The target is a bacterial DUF4258 domain-containing protein.

Target sequence: MELIMDEIRKLAKKRKIKWQNHMIQRMRERNITRTDVLECIQEGEIIEQYNKDYPYPSCLIMGRTKKGNVLHVVCAVGEGWLWFITAYYPSEDEWCDDFKTRRNKE

Starting binder sequence: MSKTIKVKVPKSKVKSPKDLKRLAKKEAKKQGGLSYPYLNDISYKELAKIMEKQKDKKYYVIELPDGFKDLIDLQ

Here is the predicted structure of the unmutated complex.
Amino acid sequence: MELIMDEIRKLAKKRKIKWQNHMIQRMRERNITRTDVLECIQEGEIIEQYNKDYPYPSCLIMGRTKKGNVLHVVCAVGEGWLWFITAYYPSEDEWCDDFKTRRNKE
Amino acid sequence: MSKTIKVKVPKSKVKSPKDLKRLAKKEAKKQGGLSYPYLNDISYKELAKIMEKQKDKKYYVIELPDGFKDLIDLQ
């Protein structure tokens, strides 16, 4: 089952969000705020789906914060919740200039 | 509170951080599926550091969270 961006935004709007400890830890280490993540969800798009081997489908979202930074957010949907798994600023040595395409086809 | 898994990749199969990431993702999928998306959060530079500091003689070892449903203490 593939995740749909509008359904993810709907859950965020309803405040049906769970922030994993790993997510909070990485956000602190990388100076990513909850507002940054929500802005990324609001303006972003799903660029990868991770749903074949998992009871909850998950995906990678790319979006911009209002400050102009490109952010990658990994999240899952399950049991009526949006689960934020991790977030990071994508690296140019792994991602093309659009930050949506991996530089290698692997 | 937080559990981790260890993903082991034979050093003999790895020639670069890109190889390590690819093989670690494959191995993490076999172990549970929940952990492999966390590999997106590890850069090639961070993987290179792991490769330089790894003490194990046969394996590169990457530690990943064991799933994402563990309760978070937000207190």
């Amino acid at each position: 089952m593939e995740l749909i961006m509008d359904e993810i935004r709907k859950l965020a709007k309803k405040r049906k969000i769970k922030w994993q400890n790993h997510m909070i830890q990485r956000m602190r280490e990388r100076n990513i705020t909850r507002t940054d993540v929500l802005e990324c969800i609001q303006e972003g798009e799903i660029i990868e789906q991770y749903n074949k081997d998992y009871p909850y489908p998950s995906c990678l979202i790319m979006g911009r914060t209002k400050k102009g930074n490109v952010l990658h957010v990994v999240c899952a949907v399950g049991e009526g919740w949006l689960w934020f798994i991790t977030a990071y600023y994508p690296s140019e040595d792994e991602w093309c200039d659009d930050f949506k395409t991996r530089r290698n086809k692997e | 509170m937080s559990k981790t898994i260890k993903v082991k990749v034979p050093k003999s199969k790895v020639k670069s951080p890109k190889d390590l990431k690819r093989l670690a993702k494959k191995e993490a999928k076999k172990q549970g599926g929940l952990s492999y998306p966390y590999l997106n959060d590890i850069s090639y530079k961070e993987l290179a550091k792991i490769m330089e500091k790894q003490k194990d003689k046969k394996y590169y070892v990457i530690e990943l969270p064991d799933g994402f449903k563990d309760l978070i203490d937000l207190q």

Every structure and binding outcome here is a prediction, with no experimental measurement behind it.

Q: In the first round, is the binder mutation P65K predicted to gain affinity?

A: No, it reduces predicted affinity. The binder's P65, on its second strand, rests against target H22. With lysine there, no reliable bound arrangement emerges, so a compact ring may suit this spot better than a long, charged chain.

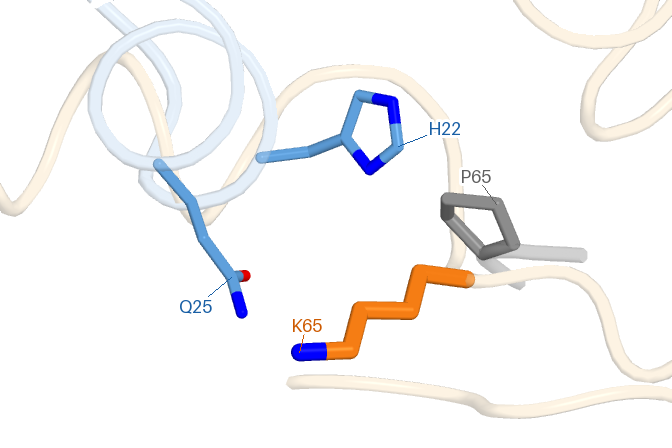
P65K overlaid on the earlier pose near target H22 and Q25, with the old side chain gray, the new one orange and target residues blue. Dashes in these pictures mark polar contacts in a single prediction; a bond that most other predictions lack is treated as absent in the text.

Q: Is G33W expected to compromise binding?

A: Yes, modelled binding is compromised. The binder's loop residue G33 only grazes target D53 and Y54, and the tryptophan variant cannot be placed with confidence. The loop may need glycine's small size or flexibility.

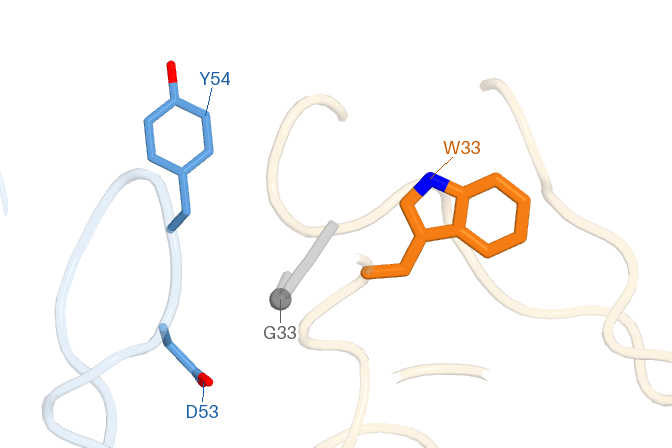
G33W beside target D53 and Y54.

Q: Is Y44Q+F68Y a predicted upgrade over the running best?

A: No, it's a downgrade. The binder's Y44 lies against target D93 and E94, and its F68 against target Y56, A76, W83 and I85. The variant has no dependable pose. Losing one ring or adding a hydroxyl to a largely nonpolar patch could be responsible.

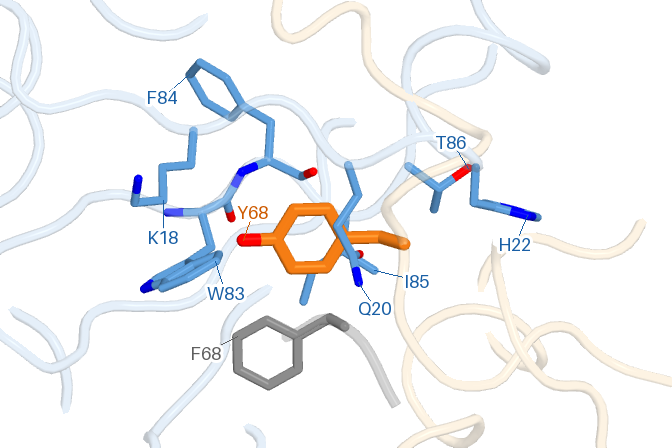
F68Y overlaid on the earlier pose, with target Q20, W83 and I85.

Q: Does N40A raise computed affinity?

A: No, it lowers it. N40, on the binder's second helix, hydrogen-bonds to target Y50 and R102 and touches Y88. Alanine's side chain cannot make those bonds, which may be why the docking becomes uncertain.

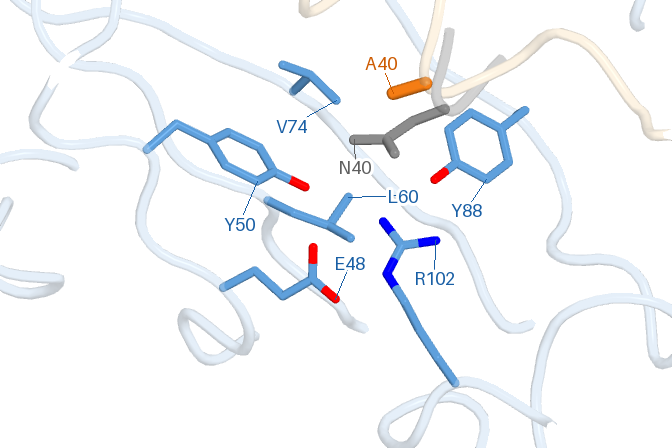
N40A among target Y50, Y88 and R102.

Q: Does K18S+P37H+L71F+I72K compromise predicted binding?

A: It doesn't; it strengthens it, and this becomes the running best. The binder's H37 keeps proline's contact with target Y50, adds V74, and hydrogen-bonds to D53 and S58. Its F71 settles against target Q20, Y56 and W83, whereas leucine had no lasting partner. Binder position 18 lets go of target N104, and 72 stays unengaged. H37 and F71 look like the contributors, but the pose shifts and neither is tested alone.

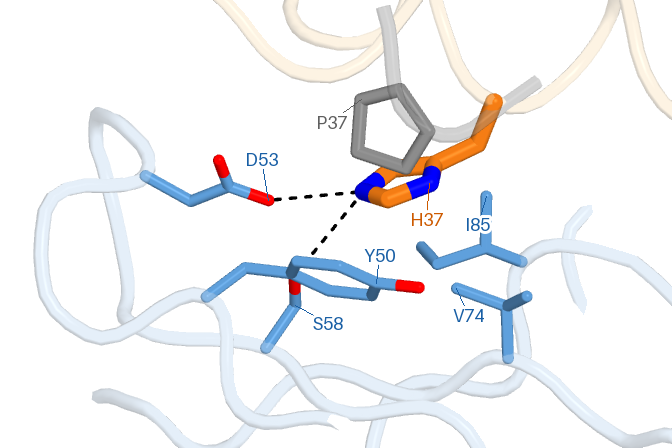
P37H with target Y50, D53, S58 and V74.

Q: Is S18K+Y36A+F68L+F71L an upgrade for modelled binding?

A: No, it's a downgrade. The binder's A36 loses tyrosine's hydrogen bond and packing with target D53. The leucines give up target Y54 and Y56 but keep P55, Q20 and W83, while the restored lysine only brushes target N104. The cost cannot be pinned on one mutation.

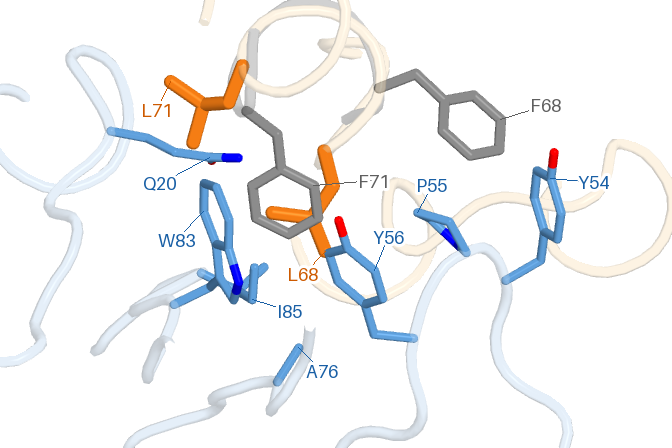
F71L and F68L with target Q20, Y54, P55, Y56 and W83.

Q: Is Y36R+Y38F+D70M+F71S expected to gain affinity?

A: No, predicted affinity falls sharply, and no convincing complex forms. The mutations alter Y36's link to target D53, Y38's packing against target H22 and I85, and D70's faint touch on target Q20 and H22. Serine also removes the ring lying against target W83. Any of these could matter.

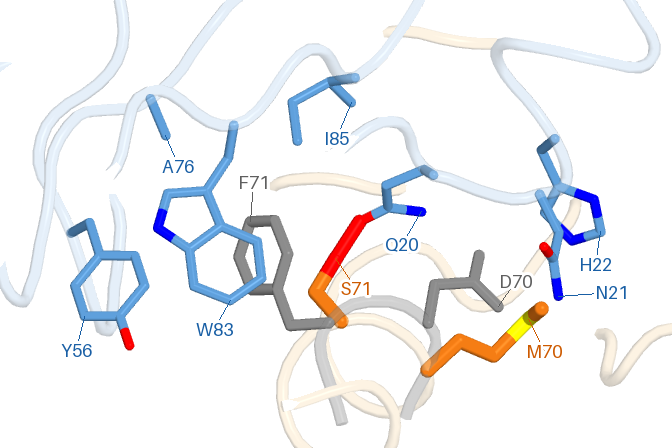
F71S and D70M near target Q20, H22, Y56 and W83.

Q: Does F68P+F71V compromise computed binding?

A: No, it stays about level, and the running best is kept. The binder's P68 only skims target Q20, Y54 and P55, and its V71 retains target Y56 but loses Q20 and W83. Binder K21 regains packing with target E94, which may partly compensate.

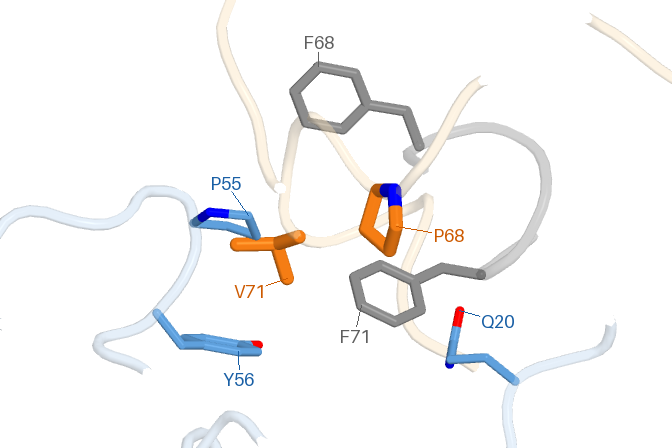
F71V and F68P with target Q20, P55 and Y56, the old binder overlaid on the new pose.

Q: Is G33F an upgrade over the running best for predicted binding?

A: No, it's a downgrade. Phenylalanine leans on target Y54, which glycine hardly reached, so the contacts don't explain the loss. Together with G33W, this suggests that the binder's loop tolerates a bulky ring poorly here.

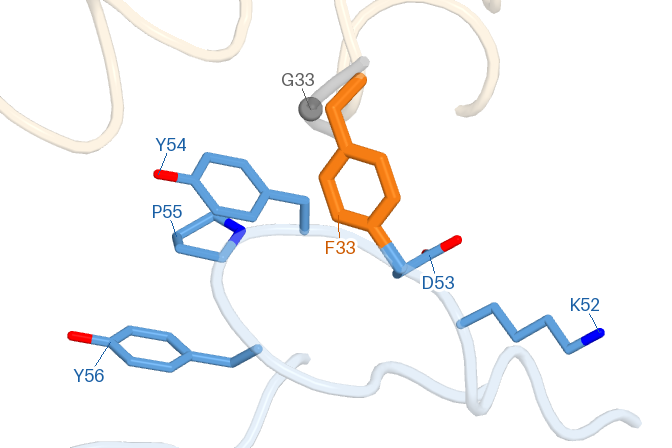
G33F beside target D53, Y54 and P55.

Q: Is Y36R alone a predicted gain-of-affinity mutation?

A: Yes, computed affinity improves, and Y36R joins the running best. A salt bridge replaces tyrosine's hydrogen bond to target D53, so a positive charge seems to suit this carboxylate. The pose shifts, and binder H37 loses its bond to target S58. The earlier setback involving Y36R probably arose from its companion mutations or their combination.

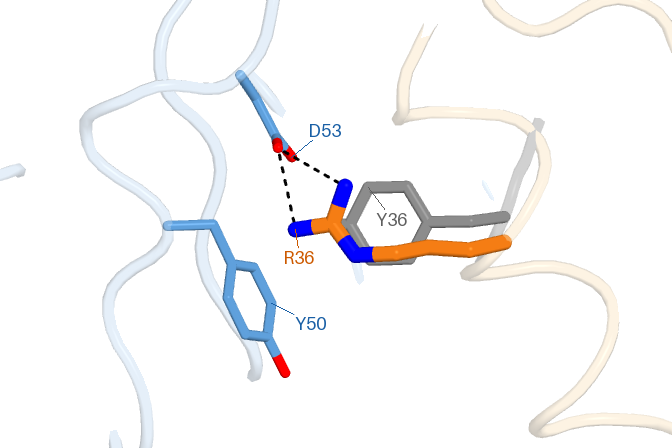
Y36R with target Y50 and D53.

Q: Is L34N expected to compromise binding?

A: Yes, predicted binding suffers. The binder's L34 sits against target D53, whereas asparagine only grazes target D53, Y54 and I85. The binder shifts, gaining some contacts but losing those from its Y38 and K69 to target Q20. Leucine's nonpolar bulk may help seat it.

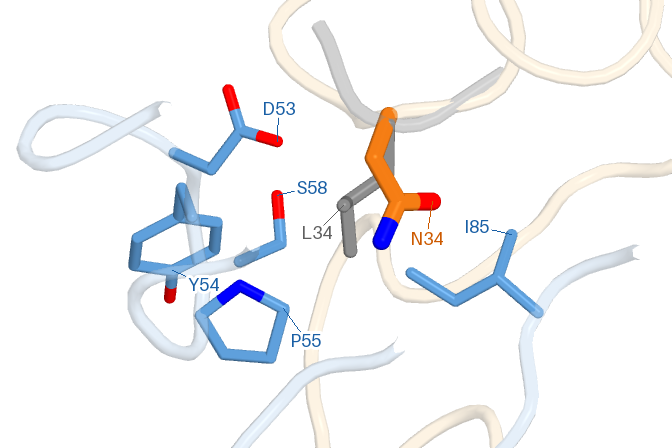
L34N near target D53, Y54 and I85.

Q: Is H37I an upgrade for computed binding?

A: No, it's a large downgrade. Isoleucine still touches target Y50 and V74 but loses histidine's hydrogen bond to target D53, and the pose moves. This site appears to reward polar bonding as well as packing, consistent with the round that replaced proline.

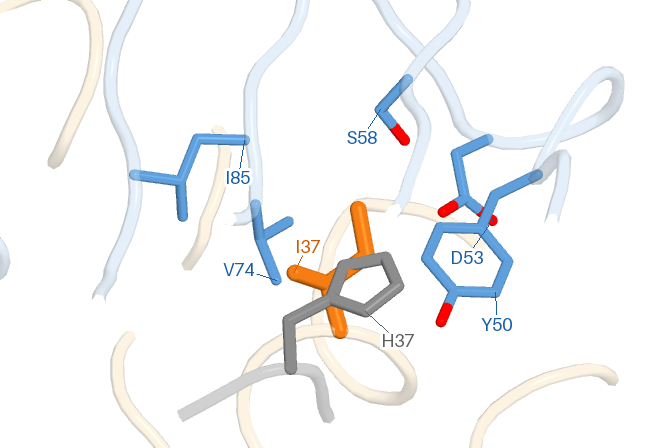
H37I among target Y50, D53, S58 and V74.

Q: Does D41L+Y44N+P65L+F68Y raise modelled affinity?

A: No, it greatly reduces it. The binder's L41 keeps the backbone hydrogen bonds to target R26 and R30 but forfeits aspartate's salt bridges to them. Its N44 leaves target D93 and E94, its Y68 loses target Y56 and W83, and its L65 still meets target H22. Lost charge pairing is a plausible cause, though it is not isolated.

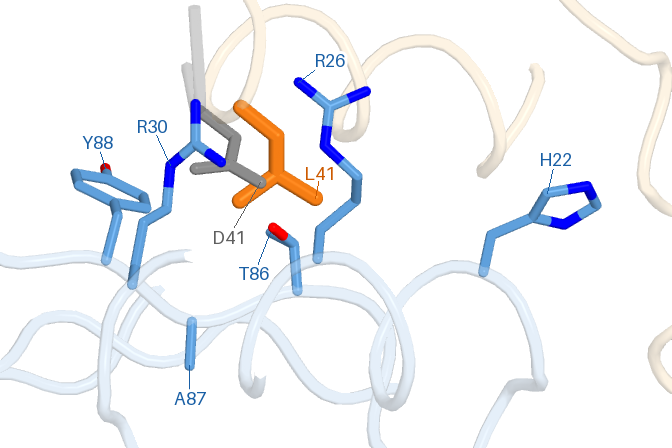
D41L with target H22, R26, R30 and T86.

Q: Does K25M+L34D+Y38T+I42T compromise predicted binding?

A: Yes, severely, leaving no trustworthy pose. L34D puts a negative charge where leucine met target D53, and Y38T removes a ring that lay against target Q20, I85 and T86. K25M removes a charge close to target R102 and paired with target E106, while binder I42 had only glancing contacts. The mutations' separate effects are unknown.

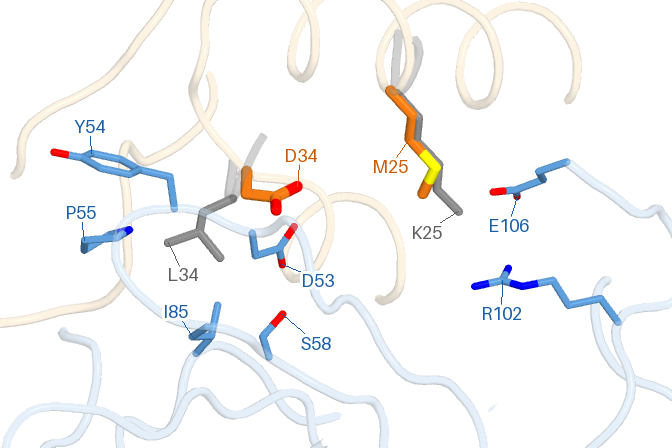
L34D and K25M overlaid on the earlier pose, with target D53, R102 and E106.

Q: Is I42L+Q75D an upgrade over the running best for modelled binding?

A: Yes, it's an upgrade, and both mutations carry forward. The binder's Q75 scarcely reached target R34, but D75 forms salt bridges with target R15 and R34. Binder position 42 remains in light contact. The new charge pairing is the likelier explanation, although neither mutation is tried alone.

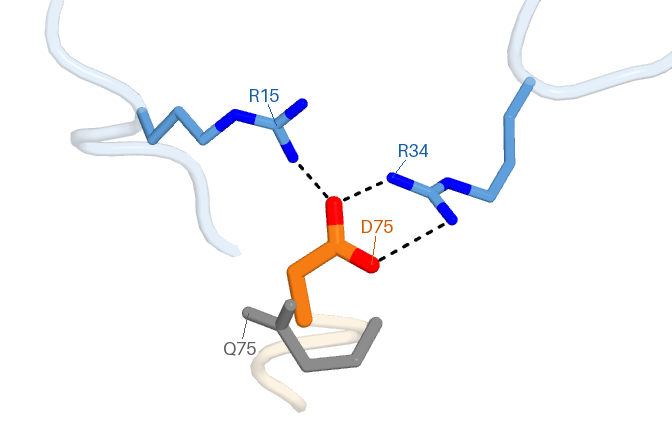
Q75D with target R15 and R34.

Q: Is K21Y+P65T+D70T+D73I expected to gain affinity?

A: No, computed affinity drops steeply, and the binder cannot be placed reliably. Beforehand, its K21 forms a salt bridge with target E94, its P65 meets target H22, its D70 bonds backbone to backbone with target N21, and its D73 brushes target I17. Which change matters most is unresolved.

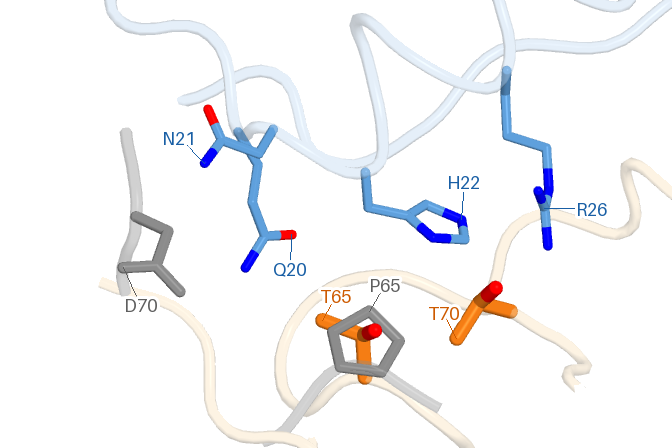
D70T and P65T overlaid on the earlier pose, with target N21 and H22.

Q: Does D73N compromise modelled binding?

A: Yes, heavily. Both side chains barely reach target I17, and asparagine also brushes target W81. Binder D70 loses its packing with target N21, but such small contact changes don't explain so large a loss.

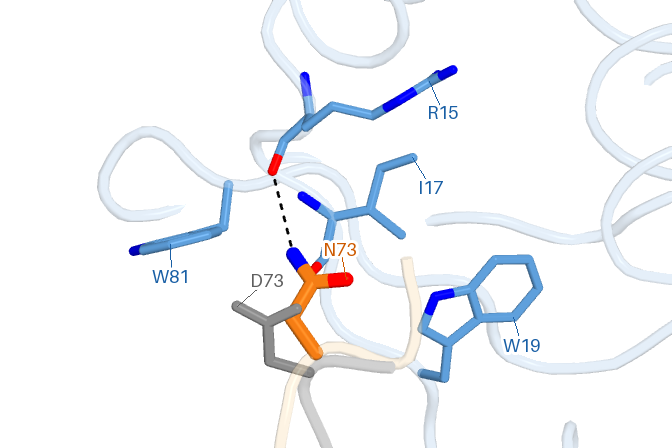
D73N near target R15, I17, W19 and W81.

Q: Is S18K+D73N a predicted upgrade over the running best?

A: No, it's a large downgrade. Neither new side chain holds a steady contact, the pose shifts, and binder G67 loses its backbone hydrogen bond to target Q20. Given the previous round, D73N is the probable cause.

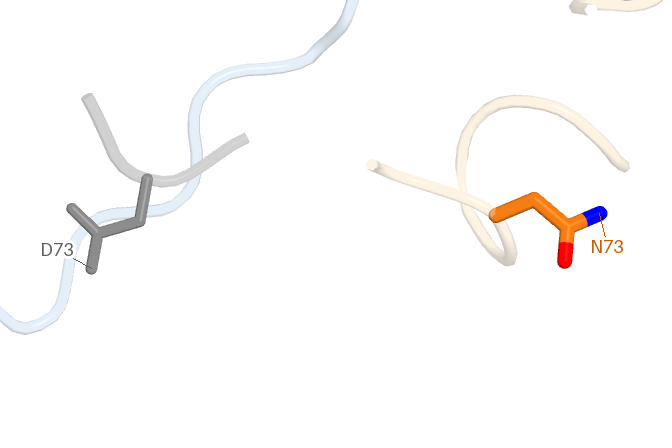
D73N, with the old binder overlaid on the new pose and no target residue near enough to draw.

The best design overall carries K18S+Y36R+P37H+I42L+L71F+I72K+Q75D. It is predicted to bind far better than the start, with a confidently modelled interface.

Final binder sequence: MSKTIKVKVPKSKVKSPSDLKRLAKKEAKKQGGLSRHYLNDLSYKELAKIMEKQKDKKYYVIELPDGFKDFKDLD

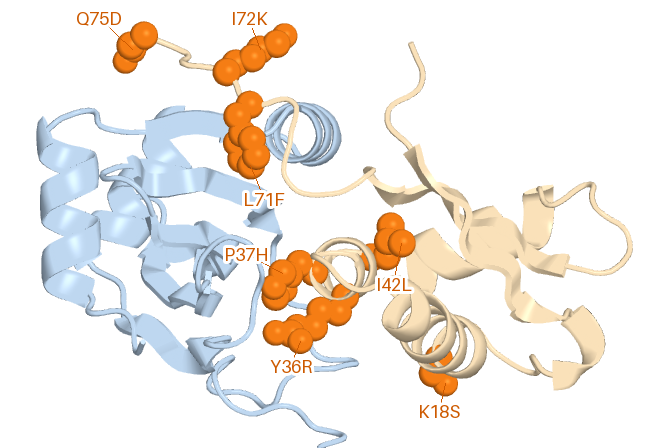
The final complex, with the target pale blue, the binder pale orange and side chains that differ from the start as orange spheres.

The predictions favor a binder whose second helix matches the target's polar groups: arginine at 36 for target D53, histidine at 37 for target D53 and S58, tyrosine at 38 for target Q20 and neighboring H22, and aspartate at 41 for target R26 and R30. Binder K21 and Y44 add contacts with target E94.

They also favor an engaged tail. The binder's F68 and F71 cover target W83 and I85, although proline and valine together are tolerated in an earlier design. Its D70 and K72 pair backbone to backbone with target N21 and W19, its L74 rests on target W19 and I24, and an acidic residue at 75 meets target R15 and R34.

In the binder, the predictions argue against bulky rings at 33, asparagine at 34, isoleucine at 37, alanine at 40 and lysine at 65. They strongly prefer aspartate to asparagine at 73, even though that residue hardly touches the target.